The target was the addiction module toxin RelE from Coriobacteriaceae.

Target sequence: MAYKLEILESARRDEEDIVRYLARDAGSPAAALKFMDELDARAHSIQLSPFSRPLCLDASLAEAGYRSFAIMSYVVLYLVKEDTVYIARIFHQRQDYAGYVYVDESN

Starting binder sequence: MTEKQLKFGIEQLERLLGRNFTEEDYRAIKQRLEKIAAEVEASGDPAELPVKLIRWYRKFGIDPATAAEVVSEVLSA

This is the structural model for those sequences.
């Protein structure tokens, strides 16, 4: 069974912010490229085995079905619905991100 | 992608980010652009090259119109 991979607009914006920060503000295009490469590789791995990662430790995220993986100092949140893996958000690991994920549910 | 297109593409990113790239930065970026081009070639759909390149430039925070213009220039180099 093959899963589709969808990067939600929220995650796309998070990625752009991180890449811009690494390449422009931190002055390391190499770190930005590493982030992009690791994200692509891990997202592909998740696409092949979407349930290989445990549910999030935060109870509300776990109840909603969110799982995560880490890239460098960042945590990628994703959700599996039907035949699709949705990459939803990317946060720095020291961020209290549980409150920011709920923005997508109301619509 | 030709060597001229790769070099020009790296120089455009350097200009847009306002940073002087190191030799290591150039090498890393060149390898990434080569990988994108190889993936498009393997897919058998050459029309995907501009699409993937525009998406790549946009990841650095470059606005869509600028990314499209730069990619057009790169592929014409």
């Amino acid at each position: 069974m093959a899963y589709k991979l969808e990067i939600l607009e929220s995650a796309r914006r998070d990625e752009e912010d991180i890449v811009r920060y690494l390449a422009r503000d931190a002055g390391s295009p190499a770190a930005a490229l590493k982030f992009m490469d690791e994200l692509d590789a891990r997202a592909h791995s998740i696409q092949l085995s979407p349930f290989s990662r445990p549910l999030c430790l935060d109870a509300s995220l776990a109840e909603a079905g969110y799982r995560s993986f880490a890239i460098m100092s960042y945590v990628v949140l994703y959700l599996v619905k039907e035949d699709t893996v949705y990459i939803a958000r990317i946060f720095h690991q020291r961020q209290d991100y549980a409150g920011y994920v709920y923005v997508d549910e109301s619509n | 992608m030709t060597e001229k297109q790769l070099k020009f593409g790296i120089e455009q990113l350097e200009r847009l980010l306002g940073r002087n790239f190191t030799e290591e930065d150039y090498r890393a970026i060149k390898q990434r652009l080569e990988k994108i081009a190889a993936e498009v070639e393997a897919s058998g759909d050459p029309a995907e090259l501009p699409v993937k390149l525009i998406r790549w430039y946009r990841k650095f925070g470059i606005d869509p119109a600028t990314a499209a213009e730069v990619v057009s220039e790169v592929l014409s180099a």

Every structure and binding outcome described here came from computation, and none was measured in an experiment.

## Candidate 1: A28Q and K59A

With A28Q and K59A in place, predicted binding was weaker than for the parent sequence, meaning the best binder so far, here the starting one. Lys59, on the binder's third helix, had lain against target Glu15 and Met36 and formed a salt bridge with Glu15. Binder Ala28 had only grazed target Leu33. The candidate could not be placed reliably on the target. Losing the salt bridge was a plausible cause, but the two swaps were not separated, and neither was kept.

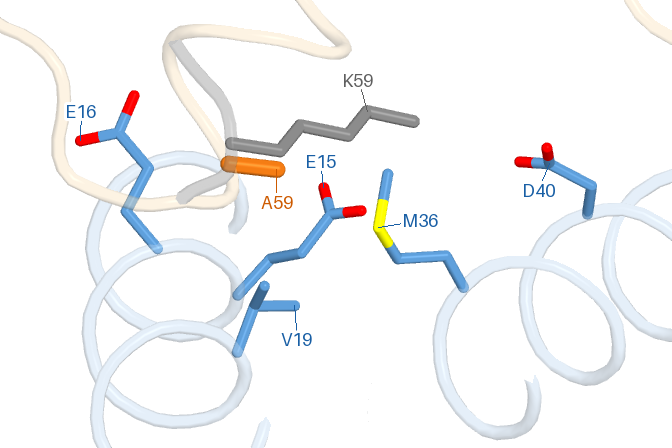
K59A, with the old side chain in gray, the new one in orange, and target Glu15, Glu16, Val19, Met36 and Asp40 in blue. Here and below, any dashes link polar atoms that lie close in one sampled model; the text counts only contacts that most of the models share.

## Candidate 2: R19K and K59G

Carrying R19K and K59G, the binder was impaired in predicted binding relative to the parent sequence. Arg19, in a binder loop, had rested on target Arg24 and hydrogen-bonded to its backbone. Lysine preserved the charge with fewer hydrogen-bond donors, while glycine at 59 removed the side chain that paired with target Glu15. No dependable model of the complex emerged, and either swap could have been responsible.

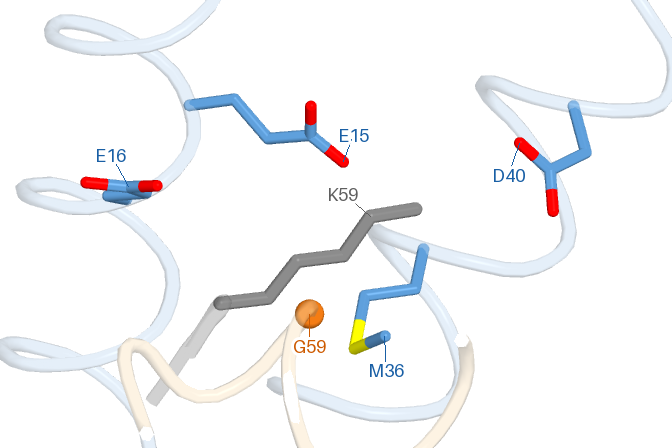
K59G beside target Glu15, Glu16, Met36 and Asp40.

## Candidate 3: L17H

Between L17H and the parent sequence, the predicted advantage in binding went to the parent. Leu17, on the binder's first helix, had leaned on target Arg24, whose hydrocarbon stem can offer a nonpolar surface despite its charged tip. The more polar histidine may have suited that surface less well, though its position remained uncertain.

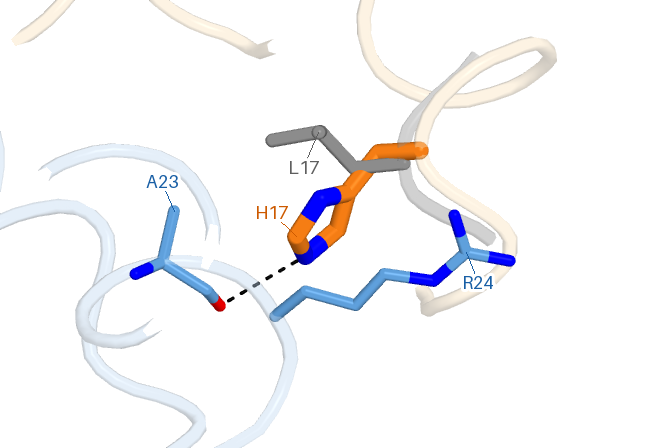
L17H near target Ala23 and Arg24.

## Candidate 4: L17W

With L17W, computed binding went down. Tryptophan offered ample nonpolar surface in place of the leucine next to target Arg24, yet it too gave no trustworthy bound arrangement. Taken with histidine, this suggested that the position suited a branched aliphatic side chain better than a flat ring. The starting binder remained the parent sequence.

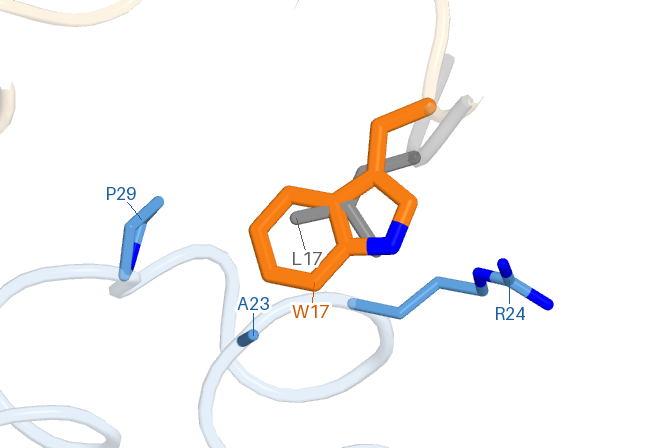
L17W with target Ala23, Arg24 and Pro29.

## Candidate 5: R32Y

Given R32Y, the binder was predicted to bind the target far more readily. Arg32, on the binder's second helix, had touched target Leu33 and formed a salt bridge with target Asp37. Tyrosine lay across target Leu33, Met36 and Asp37, while binder Lys35 took up a salt bridge to Asp37. The likely benefit was that a ring now covered a nonpolar patch of the target helix while the neighboring acid still had a partner. This candidate became the parent sequence.

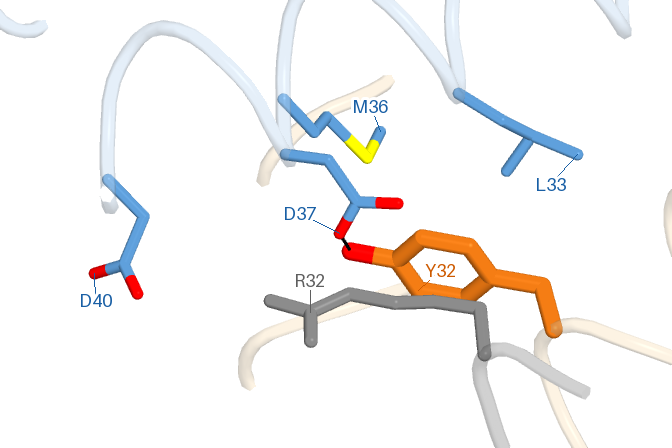
R32Y against target Leu33, Met36, Asp37 and Asp40.

## Candidate 6: Y32M

With Y32M in place, modelled binding was far weaker than for the parent sequence. The ring that had covered target Leu33, Met36 and Asp37 was gone, and the binder had no well-defined position on the target. Methionine is nonpolar but slender and flexible, so hydrophobicity alone appeared insufficient here. Binder Tyr32 stayed.

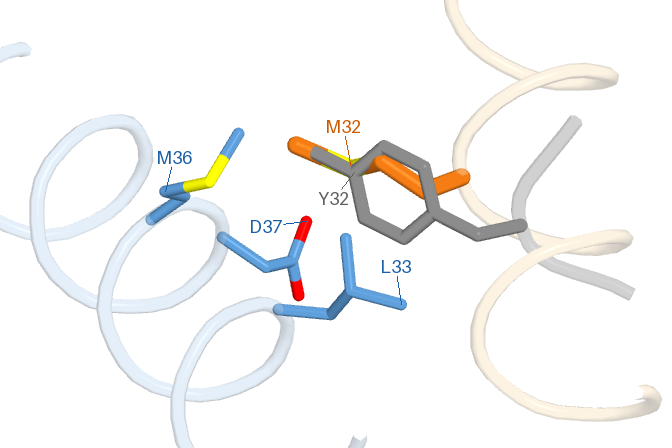
Y32M beside target Leu33, Met36 and Asp37.

## Candidate 7: R19M

Carrying R19M, the binder improved on the parent sequence in predicted binding. The loop gave up its hydrogen bond to the backbone of target Arg24, but methionine kept contact with that residue and also reached target Ala23, Gly27 and Pro29, where a helix runs into a loop. A flexible nonpolar chain probably fitted this corner better, and removing a positive charge beside the target's arginine may also have helped. R19M was carried forward with R32Y.

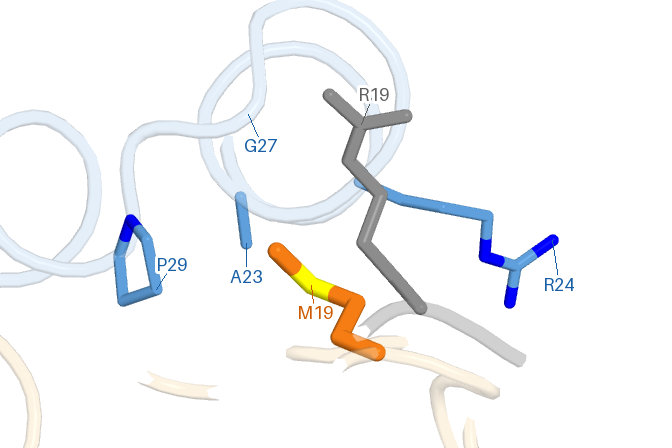
R19M among target Ala23, Arg24, Gly27 and Pro29.

## Candidate 8: W56I and G61Y

When W56I and G61Y together were set against the parent sequence, the parent had a large advantage in predicted binding. Trp56, on the binder's third helix, had rested on target Leu33 and Met36, while Gly61, in the following loop, had only brushed target Glu16 and Arg20. Isoleucine removed an aromatic surface, and tyrosine may have crowded or strained the loop. The complex was too uncertain to show which mattered, and both swaps were dropped.

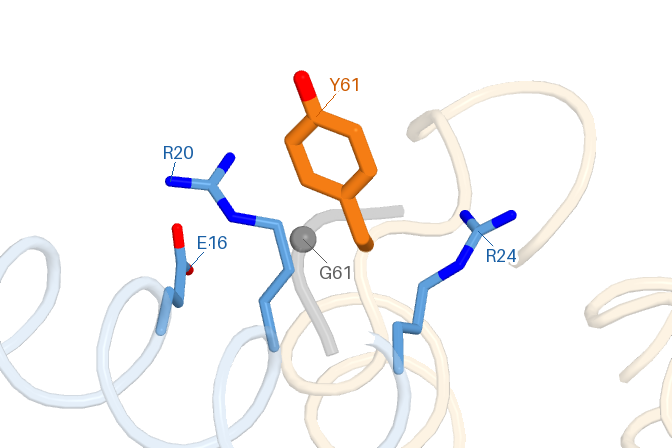
G61Y near target Glu16, Arg20 and Arg24.

## Candidate 9: K59G

With K59G alone, computed binding went down sharply. Lysine had lain along target Glu15 and Met36 and paired with the glutamate's charge, whereas glycine made only glancing contact with target Glu15, Glu16, Val19 and Met36. This isolated the importance of binder position 59. The loss of both packing and the salt bridge was the likely cause, perhaps compounded by glycine's tendency to loosen a helix.

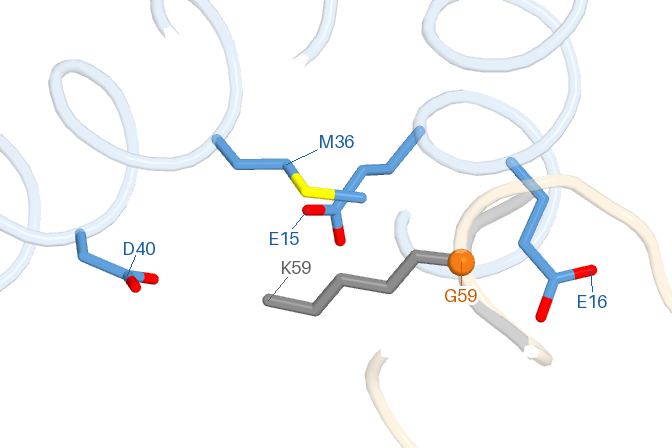
K59G with target Glu15, Glu16, Met36 and Asp40.

## Candidate 10: K35F

After K35F, the binder was expected to bind the target less readily. Lys35, on the binder's second helix, had supplied the salt bridge to target Asp37, and phenylalanine found no lasting contact in exchange. A position facing an acid apparently had more use for a positive charge than for a ring, and the lysine was retained.

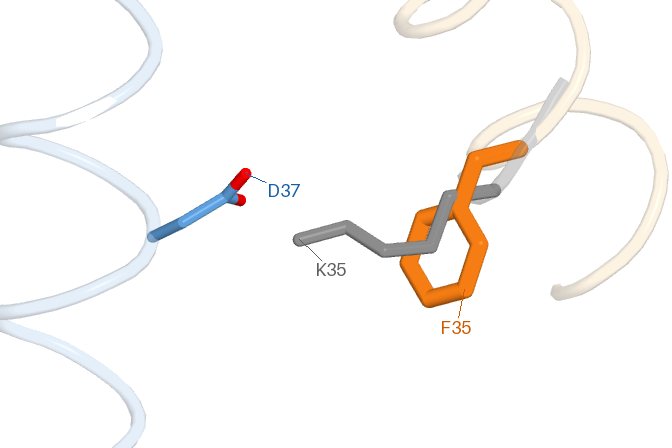
K35F and target Asp37.

## Candidate 11: W56F

With W56F in place, predicted binding was about the same as for the parent sequence. Tryptophan had touched target Leu33 and Met36, while the smaller phenylalanine reached only Met36. A single ring seemed to be enough, perhaps because binder Tyr32 also covered target Leu33. The parent sequence kept Trp56.

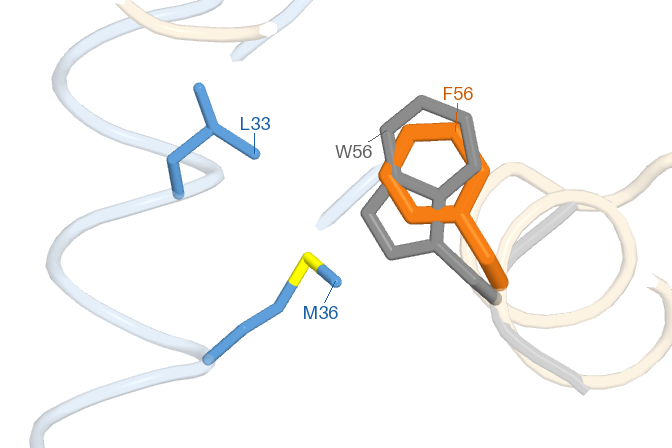
W56F next to target Leu33 and Met36.

## Candidate 12: F21W and F60R

Carrying F21W and F60R, the binder was severely impaired in modelled binding relative to the parent sequence. Phe21, in a binder loop, had sat on target Pro29, and Phe60, on the binder's third helix, had covered target Val19, Ala23 and Met36. Placing a charge on that nonpolar patch would probably be costly, but the bulkier tryptophan could also have interfered. With no reliable bound structure and neither swap tested alone, the cause stayed open.

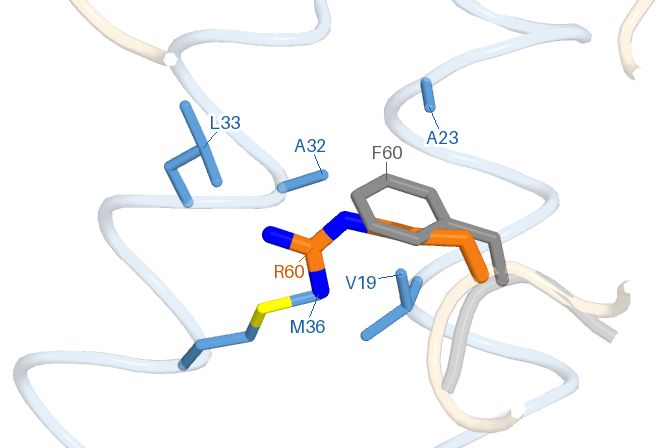
F60R, with the candidate laid onto the parent's pose, beside target Val19, Ala23, Ala32, Leu33 and Met36.

## Candidate 13: Y32F

Y32F against the parent sequence was a tie in predicted binding. Phenylalanine covered target Leu33, Met36 and Asp37 just as tyrosine had. Considered alongside arginine and methionine, this pointed to the aromatic ring as the useful feature, with the hydroxyl adding little. The parent sequence was unchanged.

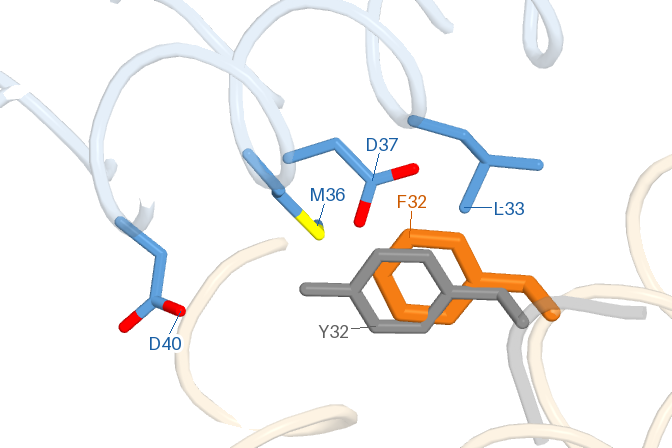
Y32F against target Leu33, Met36, Asp37 and Asp40.

## Candidate 14: K59M

For K59M, computed binding went down. Methionine lay against target Glu15, Glu16, Val19 and Met36, and binder Ala28 gained contact with target Ala30, but the salt bridge to Glu15 was lost. Broader packing apparently could not replace a positive charge beside these acids, so binder Lys59 stayed.

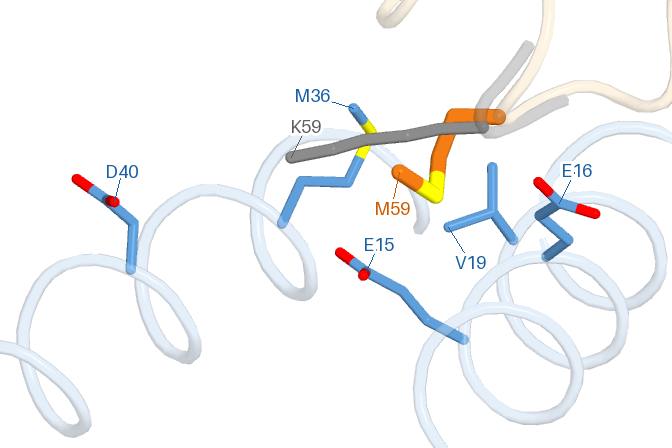
K59M among target Glu15, Glu16, Val19, Met36 and Asp40.

## Candidate 15: I29A and R58E

Given I29A and R58E, the binder was predicted to bind the target more readily. Ile29, on the binder's second helix, had pressed on target Pro29 and Leu33, whereas alanine scarcely reached Leu33. Position 58, on the binder's third helix, only skimmed target Glu16 before and after.

The new contacts appeared elsewhere. Binder Asp25 hydrogen-bonded to the backbone of target Ala30, binder Ala28 settled against that same alanine, and binder Leu17 regained contact with target Arg24. A smaller residue at 29 may have let the second helix sit closer, but neither swap was tested alone, so the credit belonged to the pair. Both were carried forward.

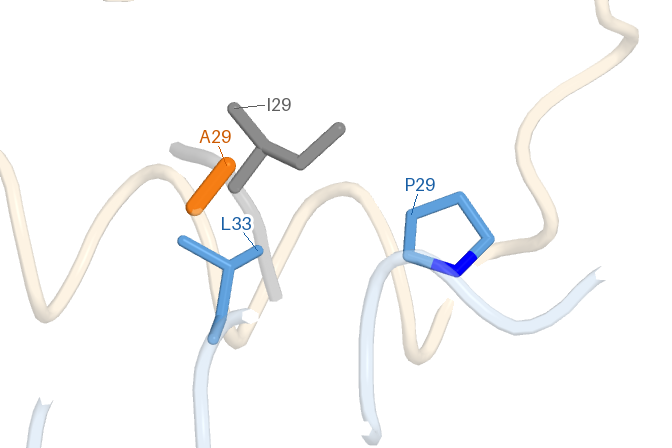
I29A beside target Pro29 and Leu33.

## Candidate 16: A28E

With A28E in place, modelled binding was about level with that of the parent sequence. Glutamate, on the binder's second helix, kept alanine's contacts with target Ala30 and Leu33 and also reached target Lys34, which gained a salt bridge with binder Glu24. These additions brought no clear benefit, for reasons the contacts did not reveal, and the swap was not kept.

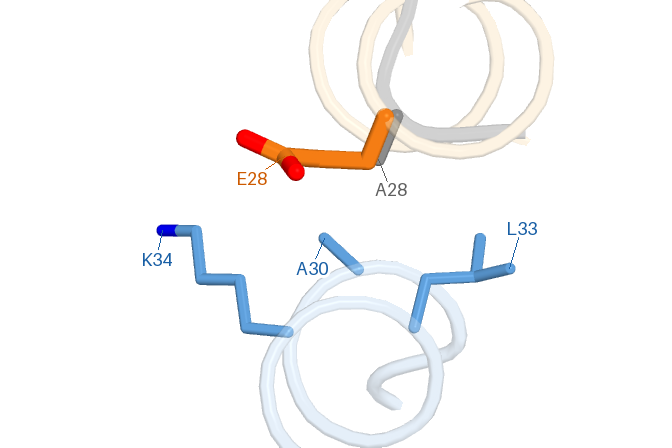
A28E with target Ala30, Leu33 and Lys34.

## Candidate 17: R55K

Carrying R55K, the binder was essentially unchanged from the parent sequence in predicted binding. Arg55, on the binder's third helix, had stood near the like charge of target Arg12, while lysine made no persistent target contact. Either the repulsion was minor or another positive residue did little to relieve it. The arginine remained.

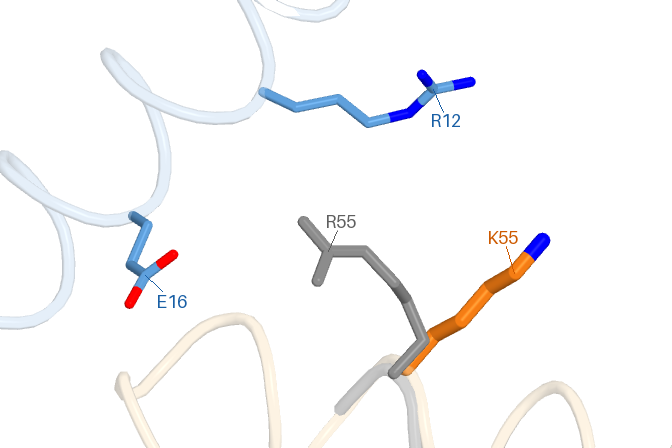
R55K near target Arg12 and Glu16.

## The resulting binder

The best design overall was candidate 15, which carried R19M, I29A, R32Y and R58E. Its predicted binding was far better than that of the starting binder, and its interface was modelled with confidence.

Final binder sequence: MTEKQLKFGIEQLERLLGMNFTEEDYRAAKQYLEKIAAEVEASGDPAELPVKLIRWYEKFGIDPATAAEVVSEVLSA

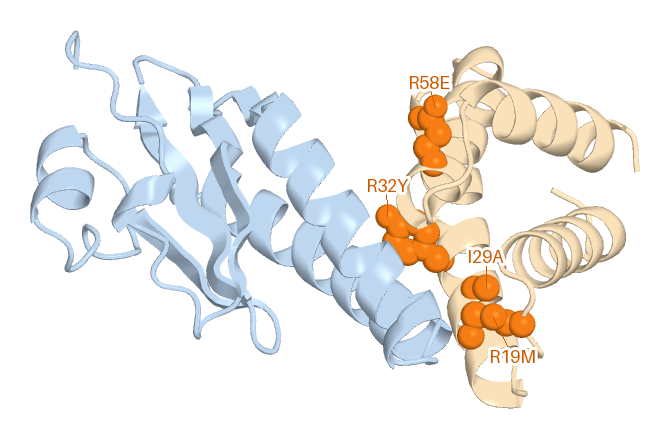
The whole final complex, with the target in pale blue, the binder in pale orange and the side chains that differ from the start as orange spheres.

## What this target wanted from a binder

The predictions favored aromatic cover for the target's nonpolar surface at Val19, Ala23, Leu33 and Met36, supplied by binder positions 32, 56 and 60. Tyrosine or phenylalanine served at 32, although in the final model the tyrosine also hydrogen-bonded to target Asp40. Tryptophan or phenylalanine served at 56, and Phe60 spanned the patch. Around target Pro29, binder Met19 was preferred to arginine, with binder Phe21 alongside and Leu17 resting on target Arg24. Binder Ala29 and Glu58 were favored as a pair, accompanied by a hydrogen bond from binder Asp25 to the target backbone.

Beside the nonpolar surface, the predictions favored positive side chains facing the target's acids: binder Lys59 for target Glu15, and binder Lys35 for target Asp37 and Asp40. They argued against trading either lysine for an uncharged residue, losing the ring at binder position 32, or putting histidine or tryptophan at 17. They also strongly disfavored W56I with G61Y and F21W with F60R, although those swaps were judged only in pairs.